# Fitting a nanobody to a pili assembly chaperone

This site asks a binder to cover exposed hydrophobic side chains while accommodating the acidic and basic residues around them. It is a largely helical surface, bordered by a strand and loops, on a Gram-negative pili assembly chaperone from Prochlorococcaceae. Every structure and every gain, loss or neutral effect described here is a computational estimate, not a measurement.

Target sequence: MKDLVTTSDTVIGSLCREVDGIRHRCRSLLEAMAKCNDESLSCRLKREFQQLSNRRIVLLETAKDMQSKGIEDKLSIAFLIEISSRPLAL

Starting nanobody: QVQLQESGGGLVQAGGSLRLSCAASGSISSIDVMGWYRQAPGKEREFVAAIRSSGITDYADSVKGRFTISRDNAKNTVYLQMNSLKPEDTAVYYCAVLTRRRGILKYWGQGTQVTVSS

Computed backbone of the complex, before any changes:
């Protein structure tokens, strides 16, 4: 027996998708930086990577704040914290 | 798809112990969090315990110190060791897992009855 459940998930599901998007984009940025010989482009790629890294941290802190308030489903918020906690490769 | 099978429920005297198991099969490589909920007659389903893929655990206040959740990644199985059982722990216990996909996909087991007699 299984359910697809998205109620608190309108917010938590959206945050999970954003974390996944950040991780995907960061992988692409690392690949682009590895090929880059142009200092100006390399600087822009590094800046975007740092902005996404900061955004992931904000999302993690948001998830921890939601957990401390106790309003959200415990299993779902634990999931968001888990996927947000994984460091981005550099 | 994930399929869940609970086991280990039964009748036990107050102060006794039980160990619940929940084996996951199917698309198990995507499971990030596993946990337990329970539902007593006439009450809403409530959170009991969760374990993340990292090993970090969380417990409802009512079971903290008495219940221990653990995970065997080789068997894709989550356990709930329930010690010092009380009549108020009587409920159907449900295994739940969360997977990463578009949003959150939550899967439930069919439940296993735990009855604690005074």
């Amino acid at each position: 027996m299984k359910d697809l459940v998205t109620t608190s998930d309108t917010v938590i599901g959206s945050l999970c998708r954003e974390v996944d998007g950040i991780r995907h984009r960061c992988r692409s940025l690392l690949e682009a930086m590895a090929k880059c010989n142009d200092e100006s482009l390399s600087c822009r790629l590094k800046r975007e990577f740092q902005q996404l890294s900061n955004r992931r941290i904000v999302l993690l802190e948001t998830a921890k704040d939601m957990q401390s308030k106790g309003i959200e489903d415990k299993l779902s918020i634990a999931f968001l914290i888990e996927i947000s906690s994984r460091p981005l490769a550099l | 798809q994930v399929q869940l099978q609970e086991s280990g429920g039964g009748l036990v005297q107050a102060g006794g112990s039980l160990r619940l198991s929940c084996a996951a099969s199917g698309s198990i490589s995507s499971i990030d969090v596993m946990g337990w909920y329970r539902q007593a007659p006439g009450k809403e389903r409530e959170f009991v315990a969760a374990i993340r893929s990292s090993g970090i655990t969380d417990y409802a206040d009512s079971v903290k110190g008495r219940f221990t959740i653990s995970r065997d990644n080789a068997k894709n199985t989550v356990y709930l060791q329930m010690n010092s059982l009380k009549p108020e722990d009587t409920a159907v216990y449900y295994c739940a897992v969360l997977t990463r996909r578009r949003g959150i996909l939550k899967y439930w087991g069919q439940g296993t009855q735990v009855t604690v007699s005074s």

Residues are numbered sequentially along each chain, without an antibody numbering scheme. All substitutions are in the binder, and each round starts from the parent sequence, the best design so far.

## Round 1: L105N/Y107G

Neither Leu105 nor Tyr107, both in CDR3, holds a steady contact with the target. As for L105N/Y107G, the binder ends up binding worse in the prediction, with no reliable pose. The contacts do not explain this; the two side chains may support the loop itself.

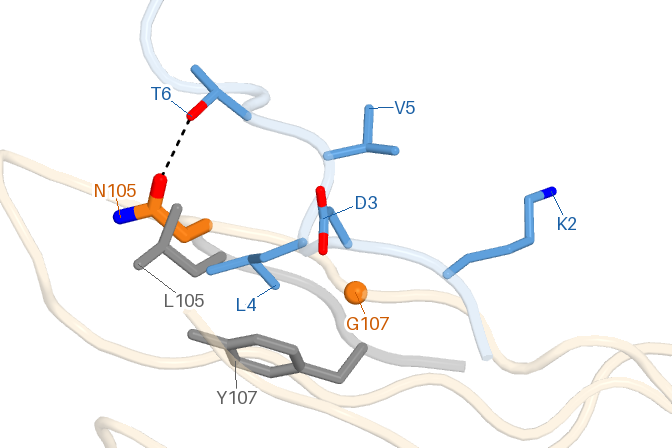
L105N/Y107G beside target Lys2 through Thr6, with old side chains gray, new ones orange and target residues blue. Dashes in these pictures mark polar contacts in a single prediction; some don't hold up in repeat predictions, and the text doesn't count them.

## Round 2: G35A/S54Y

Gly35 in CDR1 grazes target Leu75, while Ser54 in CDR2 hydrogen-bonds to target Glu82. With G35A/S54Y, the binder is expected to bind less tightly. No convincing complex emerges, and either substitution could be responsible.

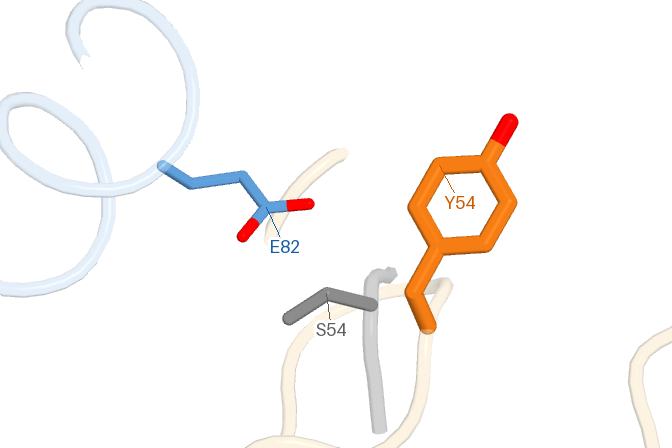
S54Y near target Glu82, with the variant laid onto the parent's pose.

## Round 3: T99S

Thr99 in CDR3 only brushes target Phe79. Were the binder to take on T99S, the predicted result would be a loss of binding. The pose becomes uncertain, which so faint a contact hardly explains.

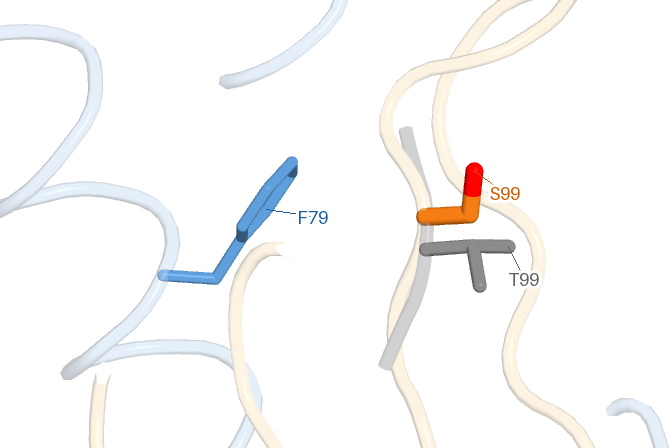
T99S near target Phe79.

## Round 4: L98Y

Leu98 in CDR3 rests against target Leu75 and Phe79. With L98Y, modelled binding ends up worse, and the binder finds no settled position. Tyrosine may bring its hydroxyl into a hydrophobic spot with no partner for it.

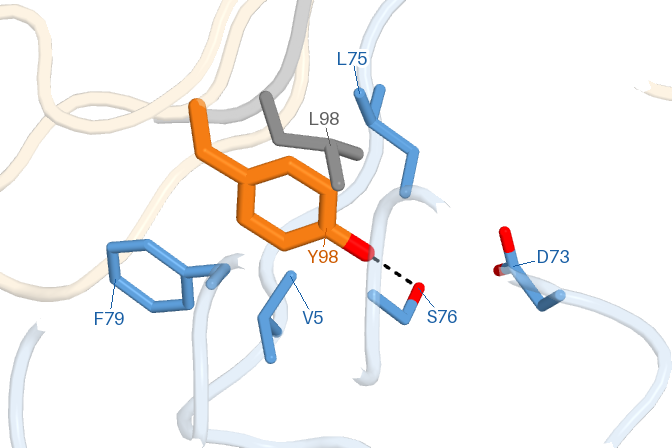
L98Y among target Asp73, Leu75, Ser76 and Phe79.

## Round 5: S54V

This round changes only Ser54, the hydrogen-bonding partner of target Glu82. With S54V, the binder is expected to bind less tightly. There is no dependable pose, plausibly because valine has no hydroxyl to offer the carboxylate.

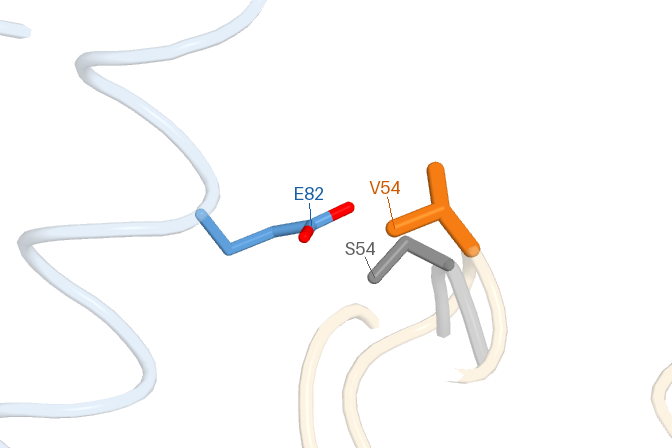
S54V near target Glu82.

## Round 6: T99W/K106Q

Thr99 lies at the edge of target Phe79, and Lys106 in CDR3 forms a salt bridge with target Asp73. Taking on T99W/K106Q would bring a predicted loss of binding. The placement is again uncertain, and added bulk cannot be separated from lost charge.

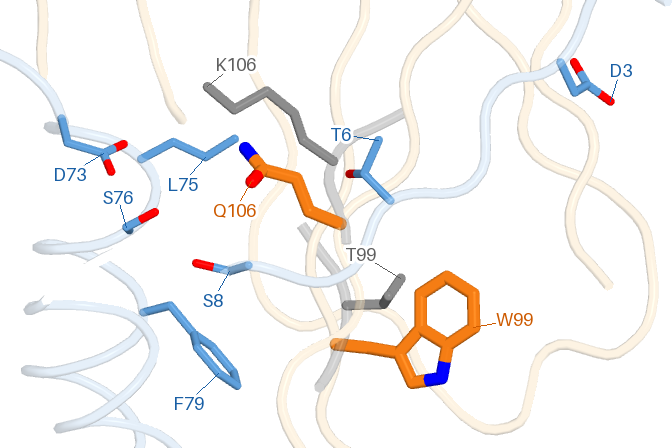
T99W/K106Q with target Thr6, Asp73, Leu75 and Phe79.

## Round 7: V33P/R102H

Val33 in CDR1 packs against target Leu75, Ala78 and Phe79; Arg102 in CDR3 just reaches target Arg17. As for V33P/R102H, predicted binding ends up worse, without a credible pose. Proline could distort CDR1, though the histidine may also contribute.

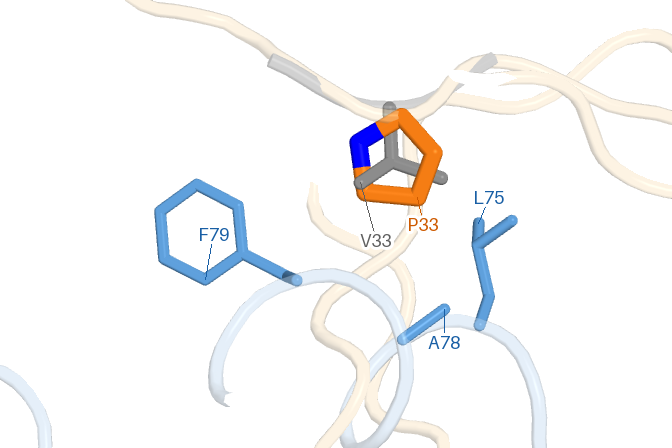
V33P near target Leu75, Ala78 and Phe79, with the variant laid onto the parent's pose.

## Round 8: D32N

Asp32 in CDR1 lies against target Phe79 and forms a salt bridge with target Arg86. With D32N, the binder is expected to bind much more tightly, and this becomes the parent sequence.

Asn32 only skims target Phe79 and Glu82, but neighbouring Ile31 now packs against target Glu82, Ile83 and Arg86. Binder Arg100 also escapes its closeness to the like charge of Arg86. Removing a carboxylate near Glu82 probably lets CDR1 settle better, outweighing the lost salt bridge.

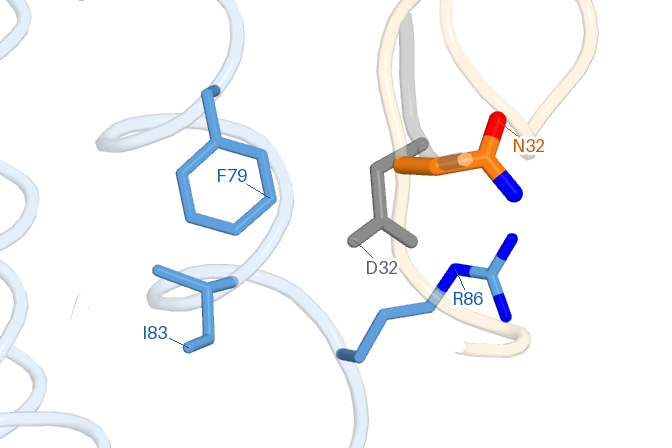
D32N with target Phe79, Ile83 and Arg86.

## Round 9: I104M

Ile104 in CDR3 sits against target Cys16, Ser76 and Phe79. Were the binder to take on I104M, the result would be a predicted improvement, so it is carried forward. Met104 keeps those partners and adds target Ile12. Its longer, flexible side chain seems to reach further between the helices.

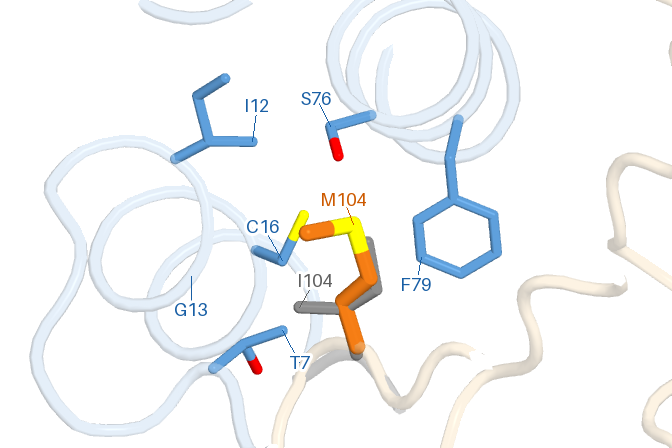
I104M among target Ile12, Cys16, Ser76 and Phe79.

## Round 10: S54Y

In the current parent sequence, Ser54 still hydrogen-bonds to target Glu82. As for S54Y alone, the binder ends up with far worse predicted binding. Tyr54 abandons Glu82 to pack against and hydrogen-bond with target Arg86, while binder Phe47 and Ala50 lose their packing on target Leu75. Taken with the valine result, this suggests the position needs a small hydroxyl-bearing residue.

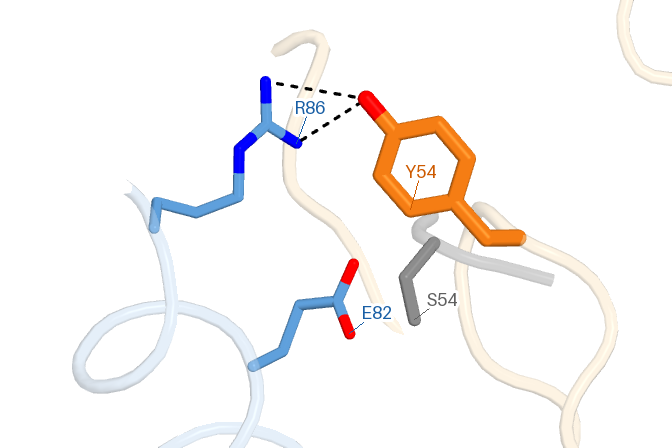
S54Y with target Glu82 and Arg86.

## Round 11: R52S

Arg52 in CDR2 packs against target Ala78 and Glu82 and forms a salt bridge with the latter. With R52S, the binder is expected to bind far less tightly. Ser52 still hydrogen-bonds to Glu82, but the Ala78 contact goes, as does a backbone hydrogen bond from binder Ser53. Arginine's length probably matters along with its charge.

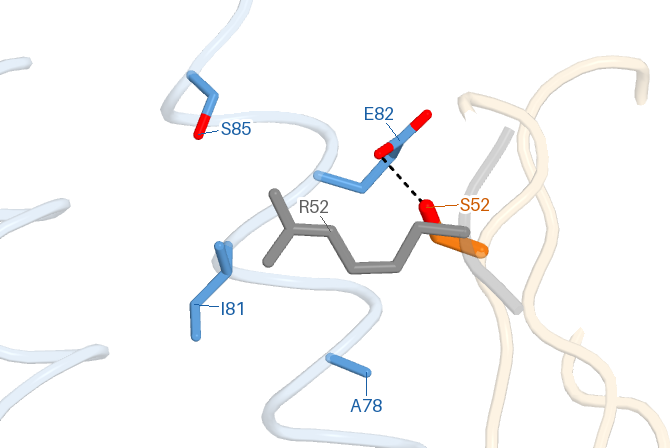
R52S with target Ala78, Ile81 and Glu82.

## Round 12: V33M/K106L

Val33 now contacts target Ala78 and Phe79, and Lys106 still pairs with target Asp73. Adopting V33M/K106L would mean a large predicted loss of binding, leaving no trustworthy pose. Methionine may crowd the helix, or leucine may suit the nearby acid poorly; neither is tested alone.

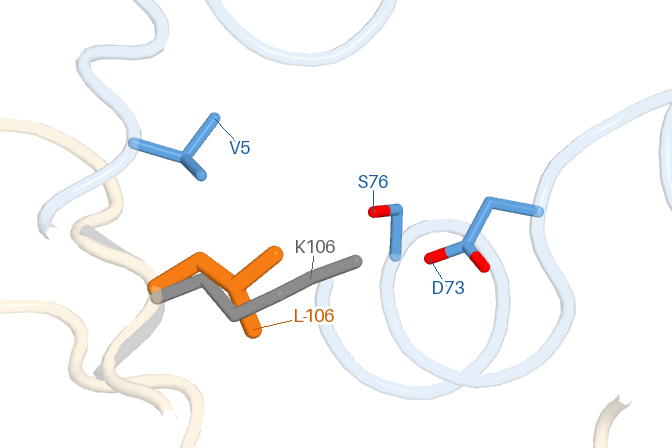
K106L near target Val5, Asp73 and Ser76, with the variant laid onto the parent's pose.

## Round 13: G103T/L105I

Gly103 in CDR3 lightly touches target Cys16, Arg17, Asp20 and Phe79, and Leu105 now packs against target Leu4. As for G103T/L105I, computed binding ends up worse. Thr103 holds no steady contact, and Ile105 only grazes target Val5 and Thr6. Two β-branched residues may constrain the loop awkwardly.

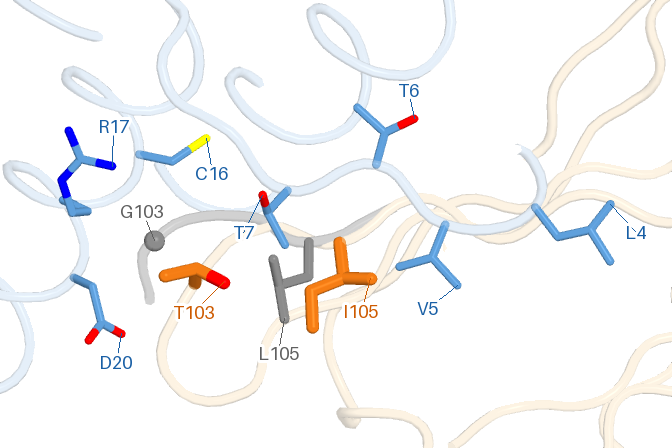
G103T/L105I with target Leu4, Val5, Thr6, Cys16, Arg17 and Asp20.

## Round 14: G103D

Here Gly103, with its light contacts around target Arg17 and Asp20, changes alone. With G103D, the binder is expected to bind less tightly. Asp103 gains a salt bridge to Arg17, but binder Arg52 loses its bridge to target Glu82 and its packing on Ala78, as it did in round 13. A side chain here may shift the whole binder.

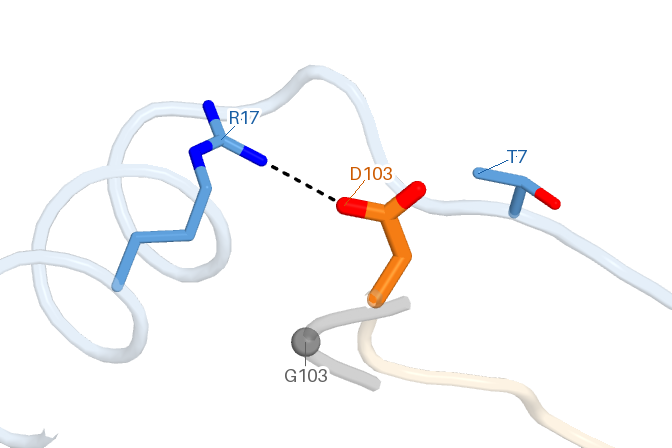
G103D with target Thr7 and Arg17, with the parent laid onto the new pose.

## Round 15: I31L/R100L

Ile31 contacts target Glu82, Ile83 and Arg86. Arg100 in CDR3 packs against target Phe79 and Ile83 and bridges to Asp20, but sits near the like charge of target Arg23. Were the binder to take on I31L/R100L, predicted binding would improve, and both substitutions enter the parent sequence.

Leu31 retains Ile83 and Arg86, while Leu100 lies against Asp20, Phe79 and Ile83. Binder Arg102 and Gly103 gain backbone hydrogen bonds to Asp20, although Arg52 loses its salt bridge. Relieving repulsion while keeping hydrophobic cover may help, but the credit belongs to the pair.

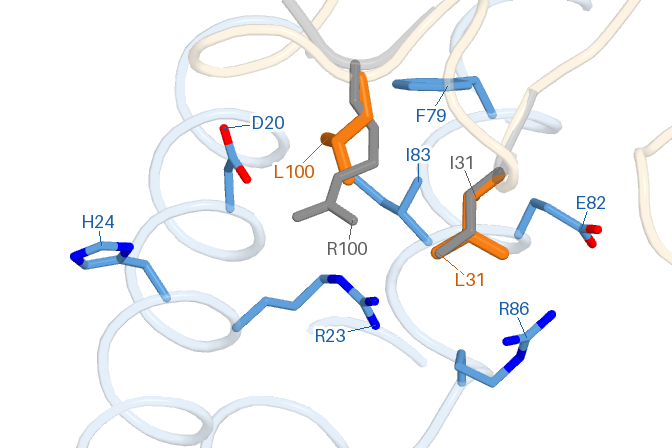
I31L/R100L with target Asp20, Arg23, Phe79, Ile83 and Arg86.

## Round 16: A50G/L98F

Ala50 in CDR2 has slight contact with target Leu75, and Leu98 packs against target Leu75, Ser76 and Phe79. With A50G/L98F, the binder ends up binding better in the model, and both are kept.

Gly50 and Phe98 have the same partners as before. Binder Tyr37, Phe47 and Leu105 gain packing on target Asp73, Leu75 and Val5, respectively, while Lys106 loses its salt bridge. A ring without tyrosine's hydroxyl may fill this spot well, though Gly50 and the changed background prevent a clean comparison with round 4.

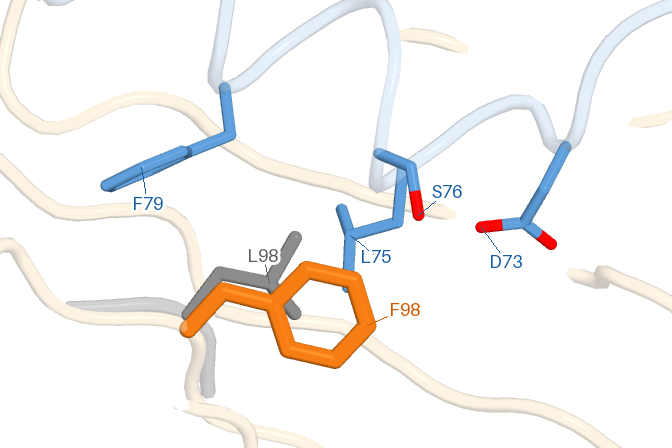
L98F among target Asp73, Leu75, Ser76 and Phe79.

## Round 17: R102K

Arg102 makes a backbone hydrogen bond to target Asp20. With R102K, the binder is expected to bind about as tightly, and the parent sequence stays. Lys102 makes the same bond, which presumably depends little on the side chain.

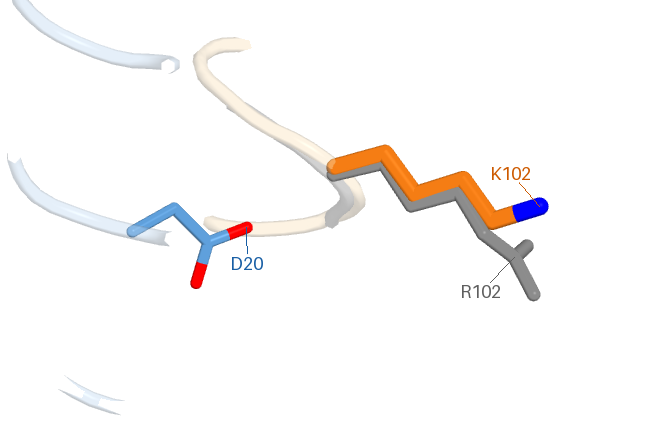
R102K near target Asp20.

## What this target wants

The best design is that of round 16, carrying I31L/D32N/A50G/L98F/R100L/I104M. Its interface is confidently modelled, and its predicted binding is far better than at the start.

Final sequence: QVQLQESGGGLVQAGGSLRLSCAASGSISSLNVMGWYRQAPGKEREFVAGIRSSGITDYADSVKGRFTISRDNAKNTVYLQMNSLKPEDTAVYYCAVFTLRRGMLKYWGQGTQVTVSS

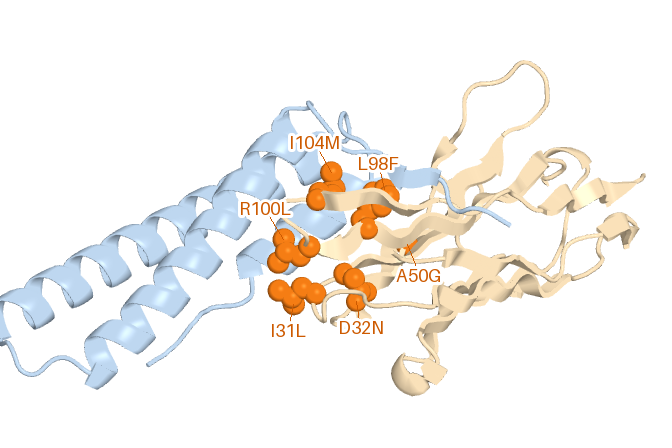
The final complex, with the target pale blue, the binder pale orange and side chains that differ from the start as orange spheres.

The predictions favor hydrophobic cover over target Leu75, Phe79 and Ile83, supplied by binder Leu31, Val33, Phe47, Phe98 and Leu100, with flexible Met104 reaching toward target Cys16. Target Glu82 is best met by the long Arg52 and the small hydroxyls of Ser53 and Ser54. At the edges, binder Tyr37 hydrogen-bonds to target Asp73, the CDR3 backbone engages target Asp20, and binder residues 105 to 108 run along the target strand from Leu4 to Thr6.

The predictions also favor neutral asparagine at binder position 32 and glycine at 103, while 102 accepts arginine or lysine. They argue against shortening Arg52, putting valine or tyrosine at 54, or adding a charge merely to make a salt bridge. Here, several designs give up a salt bridge and still improve in predicted binding.